The target is a zinc finger CGNR domain-containing protein.

Target sequence: MNQNAPNELEYIREFLNTWRIPNDTREPIDLLQTEEDIKLFMKEYFDEEFPFHTIEELRGFREDIRMTIEGEGSLQKWLEKYPFHVHIKDDMKGITYEPVYEENVYTKVLSIVLMSIQENVWGRLKACPDCRWVFYDHSRNGSKRWCGMYAGEEGGRACGTIAKVKNYRAKRKGRSGYDM

Starting binder sequence: SLLQRLFRADRHASSETIKRLIPTRRKLYAYERHREAGGGDDPPESASFTAADQAEAERLLREAQ

This is the structural model for those sequences.
Amino acid sequence: MNQNAPNELEYIREFLNTWRIPNDTREPIDLLQTEEDIKLFMKEYFDEEFPFHTIEELRGFREDIRMTIEGEGSLQKWLEKYPFHVHIKDDMKGITYEPVYEENVYTKVLSIVLMSIQENVWGRLKACPDCRWVFYDHSRNGSKRWCGMYAGEEGGRACGTIAKVKNYRAKRKGRSGYDM
Amino acid sequence: SLLQRLFRADRHASSETIKRLIPTRRKLYAYERHREAGGGDDPPESASFTAADQAEAERLLREAQ
């Protein structure tokens, strides 16, 4: 099952999923524990190590993005701290965003968010209501709500799978299953 | 690359496997950074990646499947 977002929005999805809730323990794990972890992530996904403030600030930024996807909160305080100049392209057919100050990991991520909103793909990036795993909704009507069951992908979570609900509900004994 | 595989493997792994993948990835990353910076053939312990480390990485990748 493909959960990948288009273009650089996939890097935002991967960034958010550096914090996750494994299905077996249901205790959160944060892959970004040290500066080395953050540098590894940036190198792997951005091909560049961008400056950042503190681990705590980066983790707060990650959570604020996730909460925005979940329908809570806002990224305005980050845009106030890391503002952009807006440029209209020479052909008048696009907009680009340039950091007012020096580029860093926050401006890199924010520029991807801004472009994704502009391209109407941001709204398809969703967090599972059960485990908060971030996925891209490829469905025709944008109605997918759950991370789903994956053969060898996505932590093995069965959140919201129709087949699992069908297995438990259809048998009329009320055995629990995963829910939407 | 091995680093990419180790990073992506923890998407599906149990909490215990994820916790063990983290130090393995850090060690490989430190080794690769040392090599990219033109470091000598005699890296410090913090930037080494031995045959035992390689075997552990491969074992964890199998666990994560």

Nothing here is measured in a lab: the structures are predicted, and each swap's effect is judged by how a model rates the interface.

## Candidate 1: Gln4Ser

Gln4, in the binder's first helix, rests against the target's Glu44. With serine in its place, predicted affinity increases, and this candidate becomes the working design.

Ser4 forms a hydrogen bond to Glu44. Elsewhere, binder Phe7 reaches the same glutamate and binder Arg26 bonds to target Thr34, while binder Lys19 leaves target Ile29. A short hydroxyl side chain probably meets the carboxylate more neatly than a long, flexible amide does.

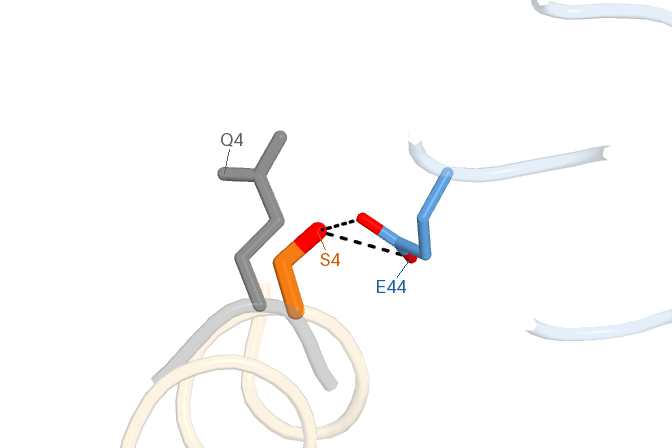
Gln4Ser beside target Glu44, with the old side chain in gray, the new one in orange and the target's residues in blue. The close-ups each come from a single predicted structure, whose polar contacts are dashed; the discussion ignores those that don't recur across predictions.

## Candidate 2: Arg11Leu

Further along the first helix, binder Arg11 forms a salt bridge with target Glu14 but also lies near the like charge of target Arg13. The leucine candidate is far less likely to bind, by the model, and is set aside.

No reliable pose emerges, so there are no new contacts to inspect. The attraction to Glu14 may be worth more than any relief from the neighboring positive charge.

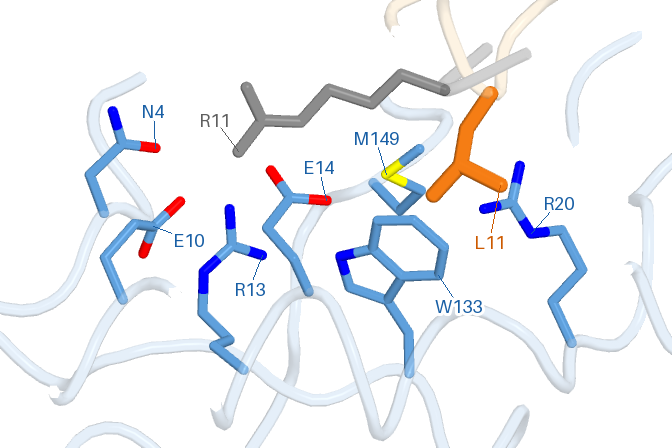
Arg11Leu laid onto the working design's pose, near target Glu10, Arg13, Glu14 and Trp133.

## Candidate 3: Ile22Glu

Ile22, in the binder's second helix, lies against target Leu31 and Gln33. Swapping it for glutamate lowers predicted affinity sharply, so isoleucine stays.

The model cannot place this binder with confidence. A likely cause is that a carboxylate must shed water to sit against a leucine, which offers it no polar partner in return.

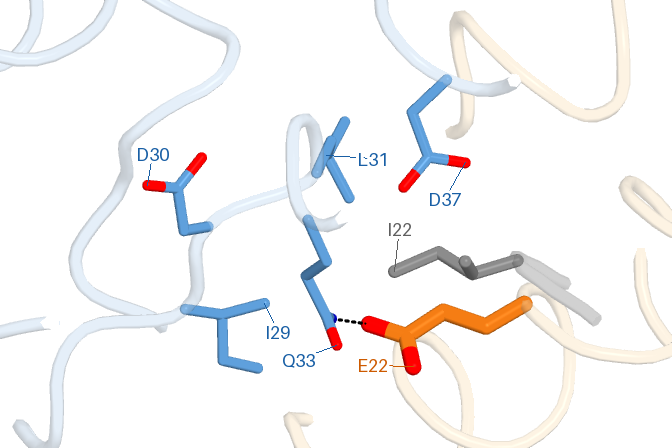
Ile22Glu with target Ile29, Asp30, Leu31, Gln33 and Asp37.

## Candidate 4: Ser15Thr

Near the start of the second helix, binder Ser15 meets a target loop, touching Pro22 and making a backbone hydrogen bond to Asp24. Threonine is predicted to be tolerated, with no clear change, and the working design keeps serine.

Thr15 retains the backbone bond, adds a further hydrogen bond to Asp24 and touches target Thr25, while binder Ile18 loses contact with target Ile29. Both residues are small and carry a hydroxyl, which may explain why they serve about equally well.

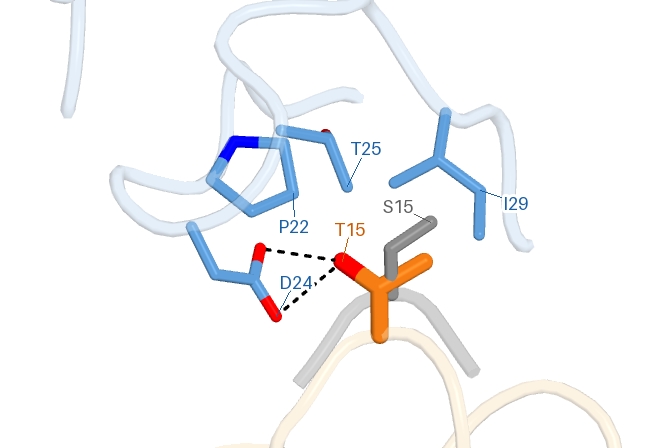
Ser15Thr among target Pro22, Asp24, Thr25 and Ile29.

## Candidate 5: Leu3His

Leu3, early in the binder's first helix, leans on Leu40 in a target helix. Predicted affinity is lower with histidine here, and the swap is dropped.

His3 still touches Leu40. Binder Arg11 trades its salt bridge with target Glu14 for contact with Met149, and binder Arg26 loses its bond to target Thr34. The polar ring is probably a poorer partner for a hydrophobic side chain: a contact can persist while its chemistry gets worse.

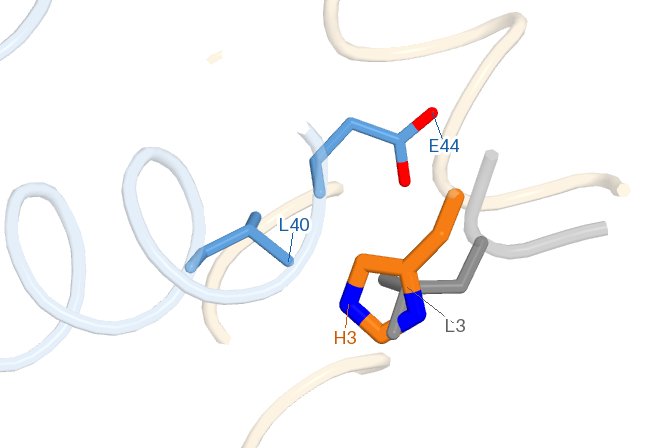
Leu3His next to target Leu40 and Glu44.

## Candidate 6: Arg11Trp

Binder Arg11, paired with target Glu14 and close to target Arg13, now gives way to a large aromatic residue. Predicted affinity decreases, leaving the working design as it is.

Trp11 lies against target Gln3, Trp133 and Met149, and binder Arg8 takes up a salt bridge with Glu14. Binder Asp10, however, loses contact with target Leu31. The ring's new contacts may partly make up for the missing charge, which would explain why tryptophan costs less than leucine.

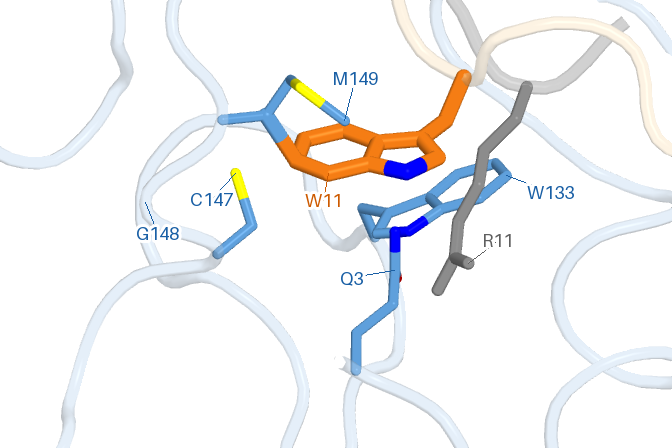
Arg11Trp with the old binder laid onto the new pose, near target Gln3, Trp133 and Met149.

## Candidate 7: Arg26His

From the second helix, binder Arg26 makes hydrogen bonds to target Gln33 and Thr34 and a salt bridge with target Asp37. The swap to histidine is predicted to be damaging and is not kept.

His26 touches Asp37 and hydrogen-bonds to it, but the salt bridge and the other two partners are gone. Among several shifts elsewhere, binder Tyr29 loses its bond to target Glu49. Histidine, shorter and mostly neutral, seems unable to match arginine's reach and charge.

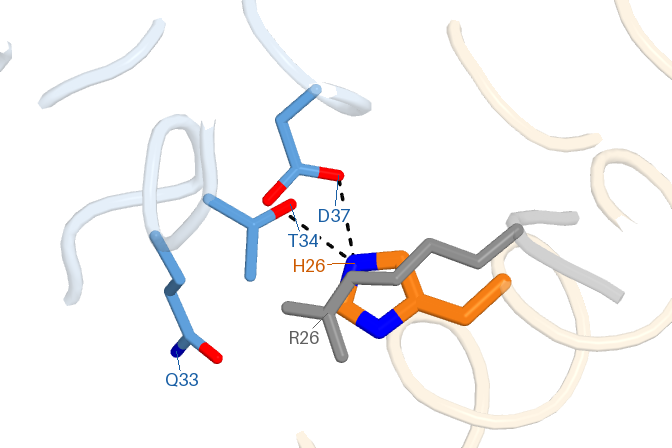
Arg26His facing target Gln33, Thr34 and Asp37.

## Candidate 8: Phe7Met

Phe7, in the binder's first helix, sits on a helical patch formed by target Leu40, Phe41, Glu44 and Tyr45. Methionine makes the binder more likely to bind, by the model, so the working design becomes Gln4Ser + Phe7Met.

Met7 keeps Leu40, Phe41 and Glu44 but lets go of Tyr45. Binder Tyr29 gains contact with target Lys43, and binder Arg26 loses its bond to target Thr34. A flexible hydrophobic chain may settle into this patch more comfortably than a rigid ring.

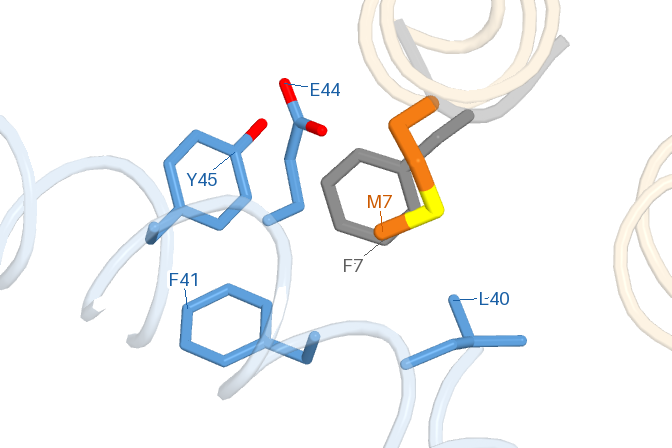
Phe7Met with target Leu40, Phe41, Glu44 and Tyr45.

## Candidate 9: Tyr29Glu

Binder Tyr29, in the second helix, spreads across target Lys39, Leu40 and Lys43 and hydrogen-bonds to target Glu49. With glutamate, predicted affinity is much lower, and tyrosine remains.

The prediction yields no dependable pose. Although the lysines could attract an acid, glutamate lacks the ring's broad surface and would bring a negative charge toward Glu49. Both drawbacks plausibly contribute.

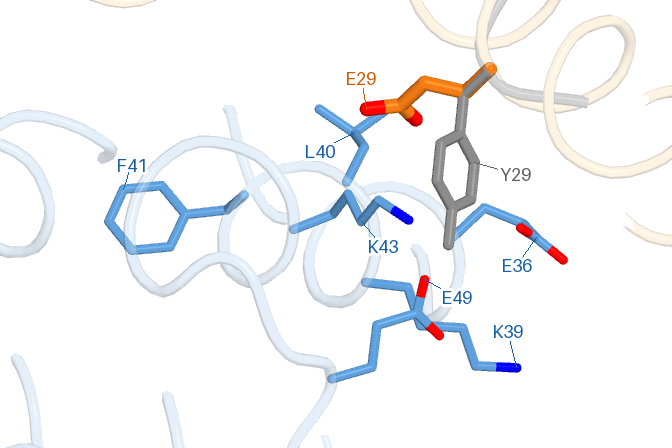
Tyr29Glu laid onto the working design's pose, near target Lys39, Leu40, Lys43 and Glu49.

## Candidate 10: Arg26Gln

In the working design, binder Arg26 bonds to target Gln33 and pairs with the charge of target Asp37. Glutamine brings a large decrease in predicted affinity and is not carried forward.

Gln26 manages only a hydrogen bond to Asp37, and binder Asp10 slips away from target Leu31. As with histidine, a neutral hydrogen bond appears to be a poor substitute for the salt bridge and its supporting contact.

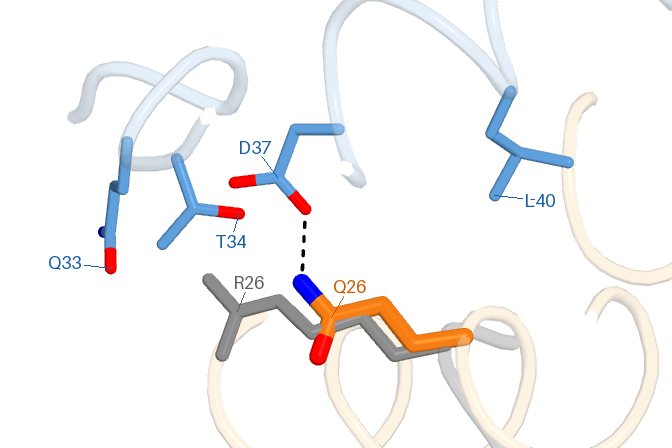
Arg26Gln beside target Gln33, Thr34, Asp37 and Leu40.

## Candidate 11: Met7Tyr

This swap returns a ring to binder position 7, where methionine touches target Leu40, Phe41 and Glu44. It is predicted to be severely damaging, so methionine stays.

Tyr7 keeps those partners and adds target Tyr45, much like phenylalanine before it. Yet binder Asp10 loses target Leu31, and binder Ser15 loses a hydrogen bond to target Asp24. The bulky ring and its hydroxyl may nudge the binder out of position, at a cost to contacts elsewhere.

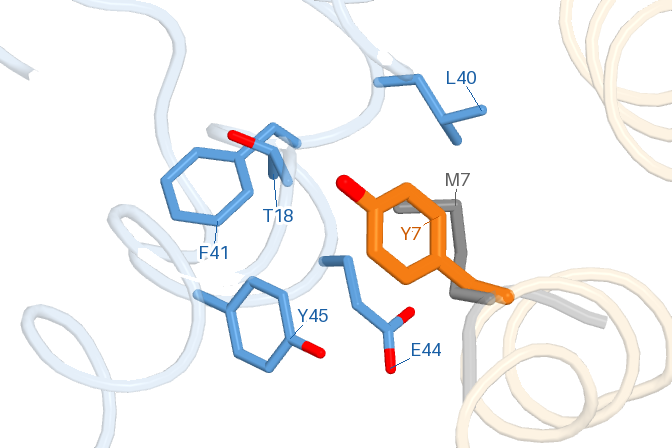
Met7Tyr among target Thr18, Leu40, Phe41, Glu44 and Tyr45.

## Candidate 12: Ser14Phe

Ser14 lies in the loop between the binder's first two helices and only grazes target Asp24. By the model, the phenylalanine candidate is much less likely to bind, and it is discarded.

No trustworthy pose results, and serine's faint contact does not explain so large an effect. Perhaps the ring has no room beside the target, or it disturbs the turn between the helices.

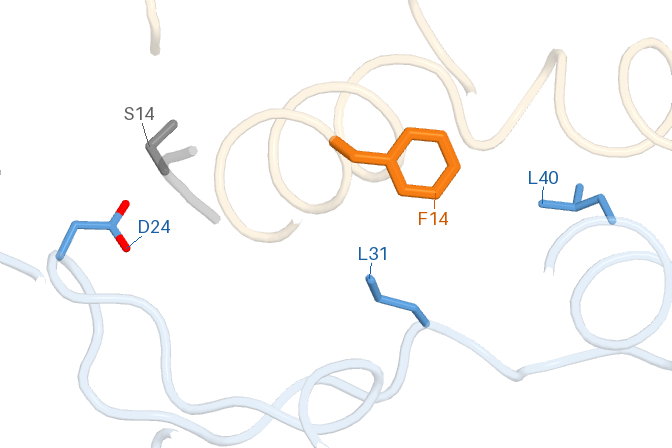
Ser14Phe laid onto the working design's pose, with target Asp24, Leu31 and Leu40.

## Candidate 13: Ser15Asn

Binder Ser15 now hydrogen-bonds to target Asp24 and Thr25, rests on Thr25 and keeps its backbone bond to Asp24. Predicted affinity decreases steeply with asparagine, so serine is retained.

Asn15 keeps the backbone bond and the Thr25 contacts, touches target Pro22 and bonds to the backbone of target Glu27. The other bond to Asp24 disappears, as do the contacts of binder His12, Arg25 and Tyr29 with target Glu153, Leu40 and Lys43, respectively. Fitting the longer amide against this loop may displace the rest of the interface.

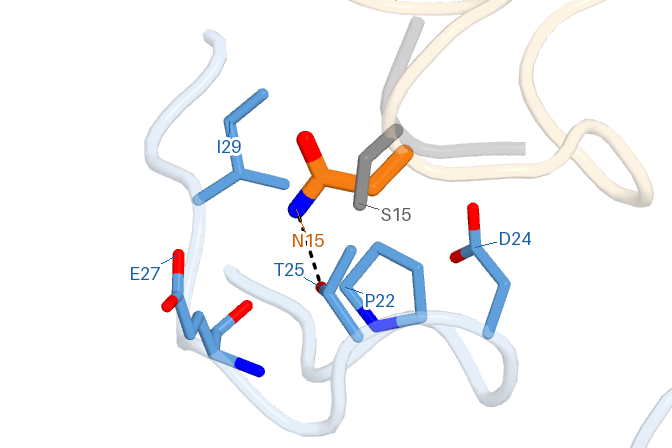
Ser15Asn with target Pro22, Asp24, Thr25 and Glu27.

## Candidate 14: Lys19Phe

Lys19, in the binder's second helix, has no consistent target partner in the working design. Replacing it with phenylalanine gives a far lower predicted affinity, and lysine stays.

Phe19 reaches target Ile29, but binder Arg8 loses its salt bridge with target Glu44, binder Asp10 leaves target Leu31, and binder His12 loses its bond to target Glu153. The new hydrophobic contact probably requires a shift that costs more than it returns.

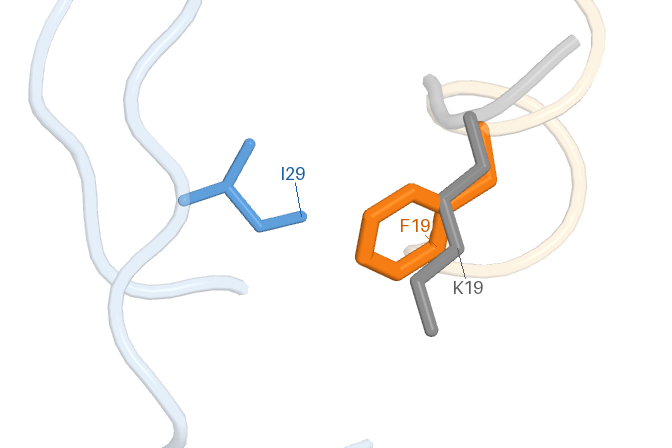
Lys19Phe next to target Ile29.

## Candidate 15: Ser15Ala

Alanine removes the hydroxyl from binder Ser15, the residue that hydrogen-bonds to target Asp24 and Thr25. This candidate is less likely to bind, by the model, and is not adopted.

The binder takes a different pose, in which Ala15 merely brushes target Ile29 and Leu31. Read alongside threonine and asparagine, this suggests that a hydroxyl on a short side chain helps anchor the binder to the target loop.

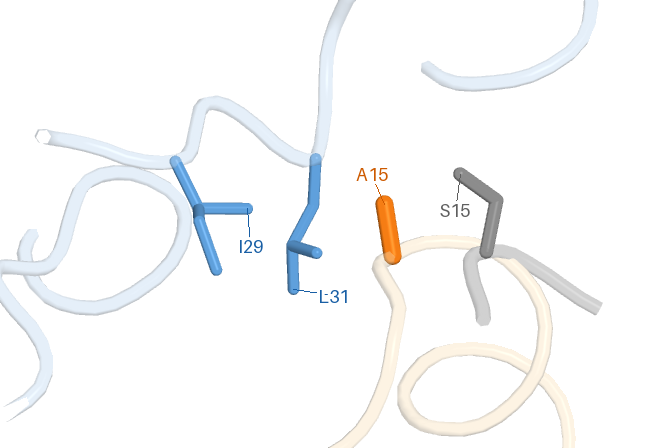
Ser15Ala with the old binder laid onto the new pose, near target Ile29 and Leu31.

## Candidate 16: Tyr29Gln

A neutral amide now replaces binder Tyr29, which covers target Lys39, Leu40 and Lys43 and bonds to target Glu49. The swap is predicted to be highly damaging, and the working design is unchanged.

The binder moves to another pose, leaving Gln29 in only glancing contact with target Asn4 and Glu14. Since glutamine and glutamate both fare badly, charge repulsion alone is an unlikely explanation. The loss of tyrosine's ring and well-placed hydroxyl fits both results.

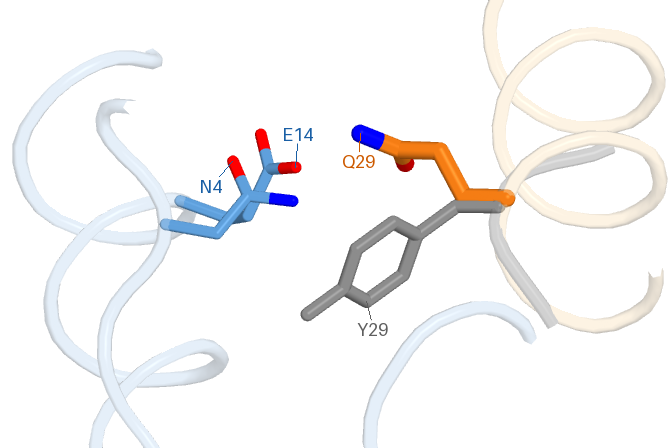
Tyr29Gln with the old binder laid onto the new pose, near target Asn4 and Glu14.

## Candidate 17: Ile22Leu

Binder Ile22 at this stage touches only target Leu31, and leucine offers the same size with different branching. The swap is predicted to be advantageous and joins the working design.

Leu22 contacts both Leu31 and Gln33 on the target. Binder Ser14, Ile18 and Tyr29 gain contacts with target Asp24, Leu31 and Glu36, respectively, while binder His12 and Arg25 lose target Glu153 and Leu40. Leucine keeps the hydrophobic character that glutamate lacks, and its shape and greater preference for helices may help the second helix seat itself.

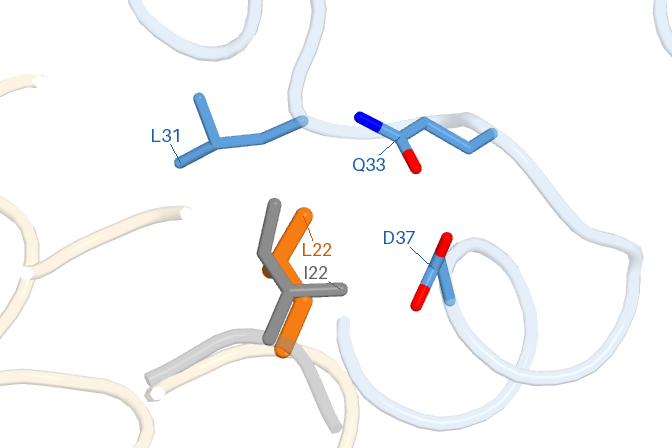
Ile22Leu beside target Leu31, Gln33 and Asp37.

## Candidate 18: Ala30Arg

Ala30, in the binder's second helix, makes no lasting contact with the target. With arginine, predicted affinity is essentially unchanged, so alanine is kept.

Arg30 lies against target Glu36 and forms a salt bridge with it. The cost of ordering a long side chain and drawing both charges away from water may cancel that attraction.

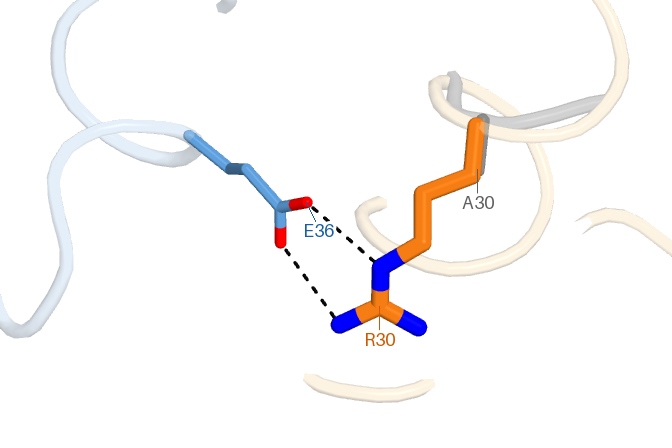
Ala30Arg next to target Glu36.

## What the predictions favor

The best design in the series is candidate 17, carrying Gln4Ser + Phe7Met + Ile22Leu. Its predicted affinity is far higher than that of the starting binder, and its interface is modelled with confidence.

Final binder sequence: SLLSRLMRADRHASSETIKRLLPTRRKLYAYERHREAGGGDDPPESASFTAADQAEAERLLREAQ

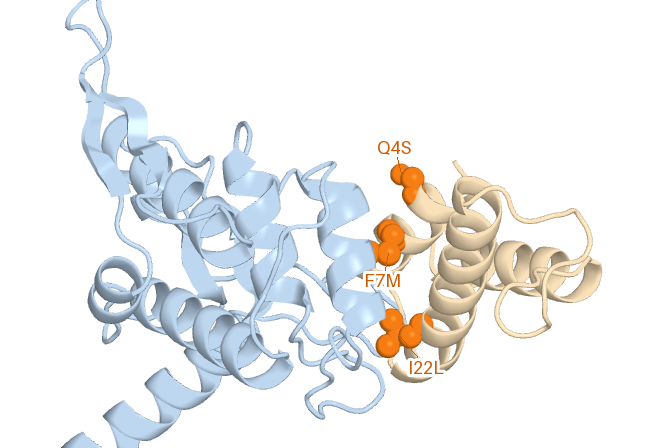
The whole final complex, with the target in pale blue, the binder in pale orange and the side chains of Gln4Ser + Phe7Met + Ile22Leu as orange spheres.

Against the target helix bearing Leu40 and Glu44, the predictions favor hydrophobic leucine at binder position 3, a small hydrogen-bonding serine at 4 and flexible methionine, in preference to a ring, at 7. Binder position 29 does best with tyrosine, which covers target Lys39 and Leu40 while bonding to Glu49. At binder position 22, leucine suits the surface of target Leu31 and Gln33.

The favored polar anchors are binder Arg11 for target Glu14, binder Arg26 for target Asp37 and Gln33, and serine or threonine at binder position 15 for the target's Asp24 loop. Binder Arg8, Asp10, Arg33 and Glu36 also form modelled salt bridges, with target Glu44, Arg20, Glu49 and Lys43 respectively, though no swap tests them directly.

The predictions argue against neutralizing the anchoring arginines, putting polar groups at binder positions 3 or 22, removing the ring at 29 or the hydroxyl at 15, and adding bulky aromatics at 14 or 19. They favor side chains that fit their own patch while leaving the rest of the interface well seated.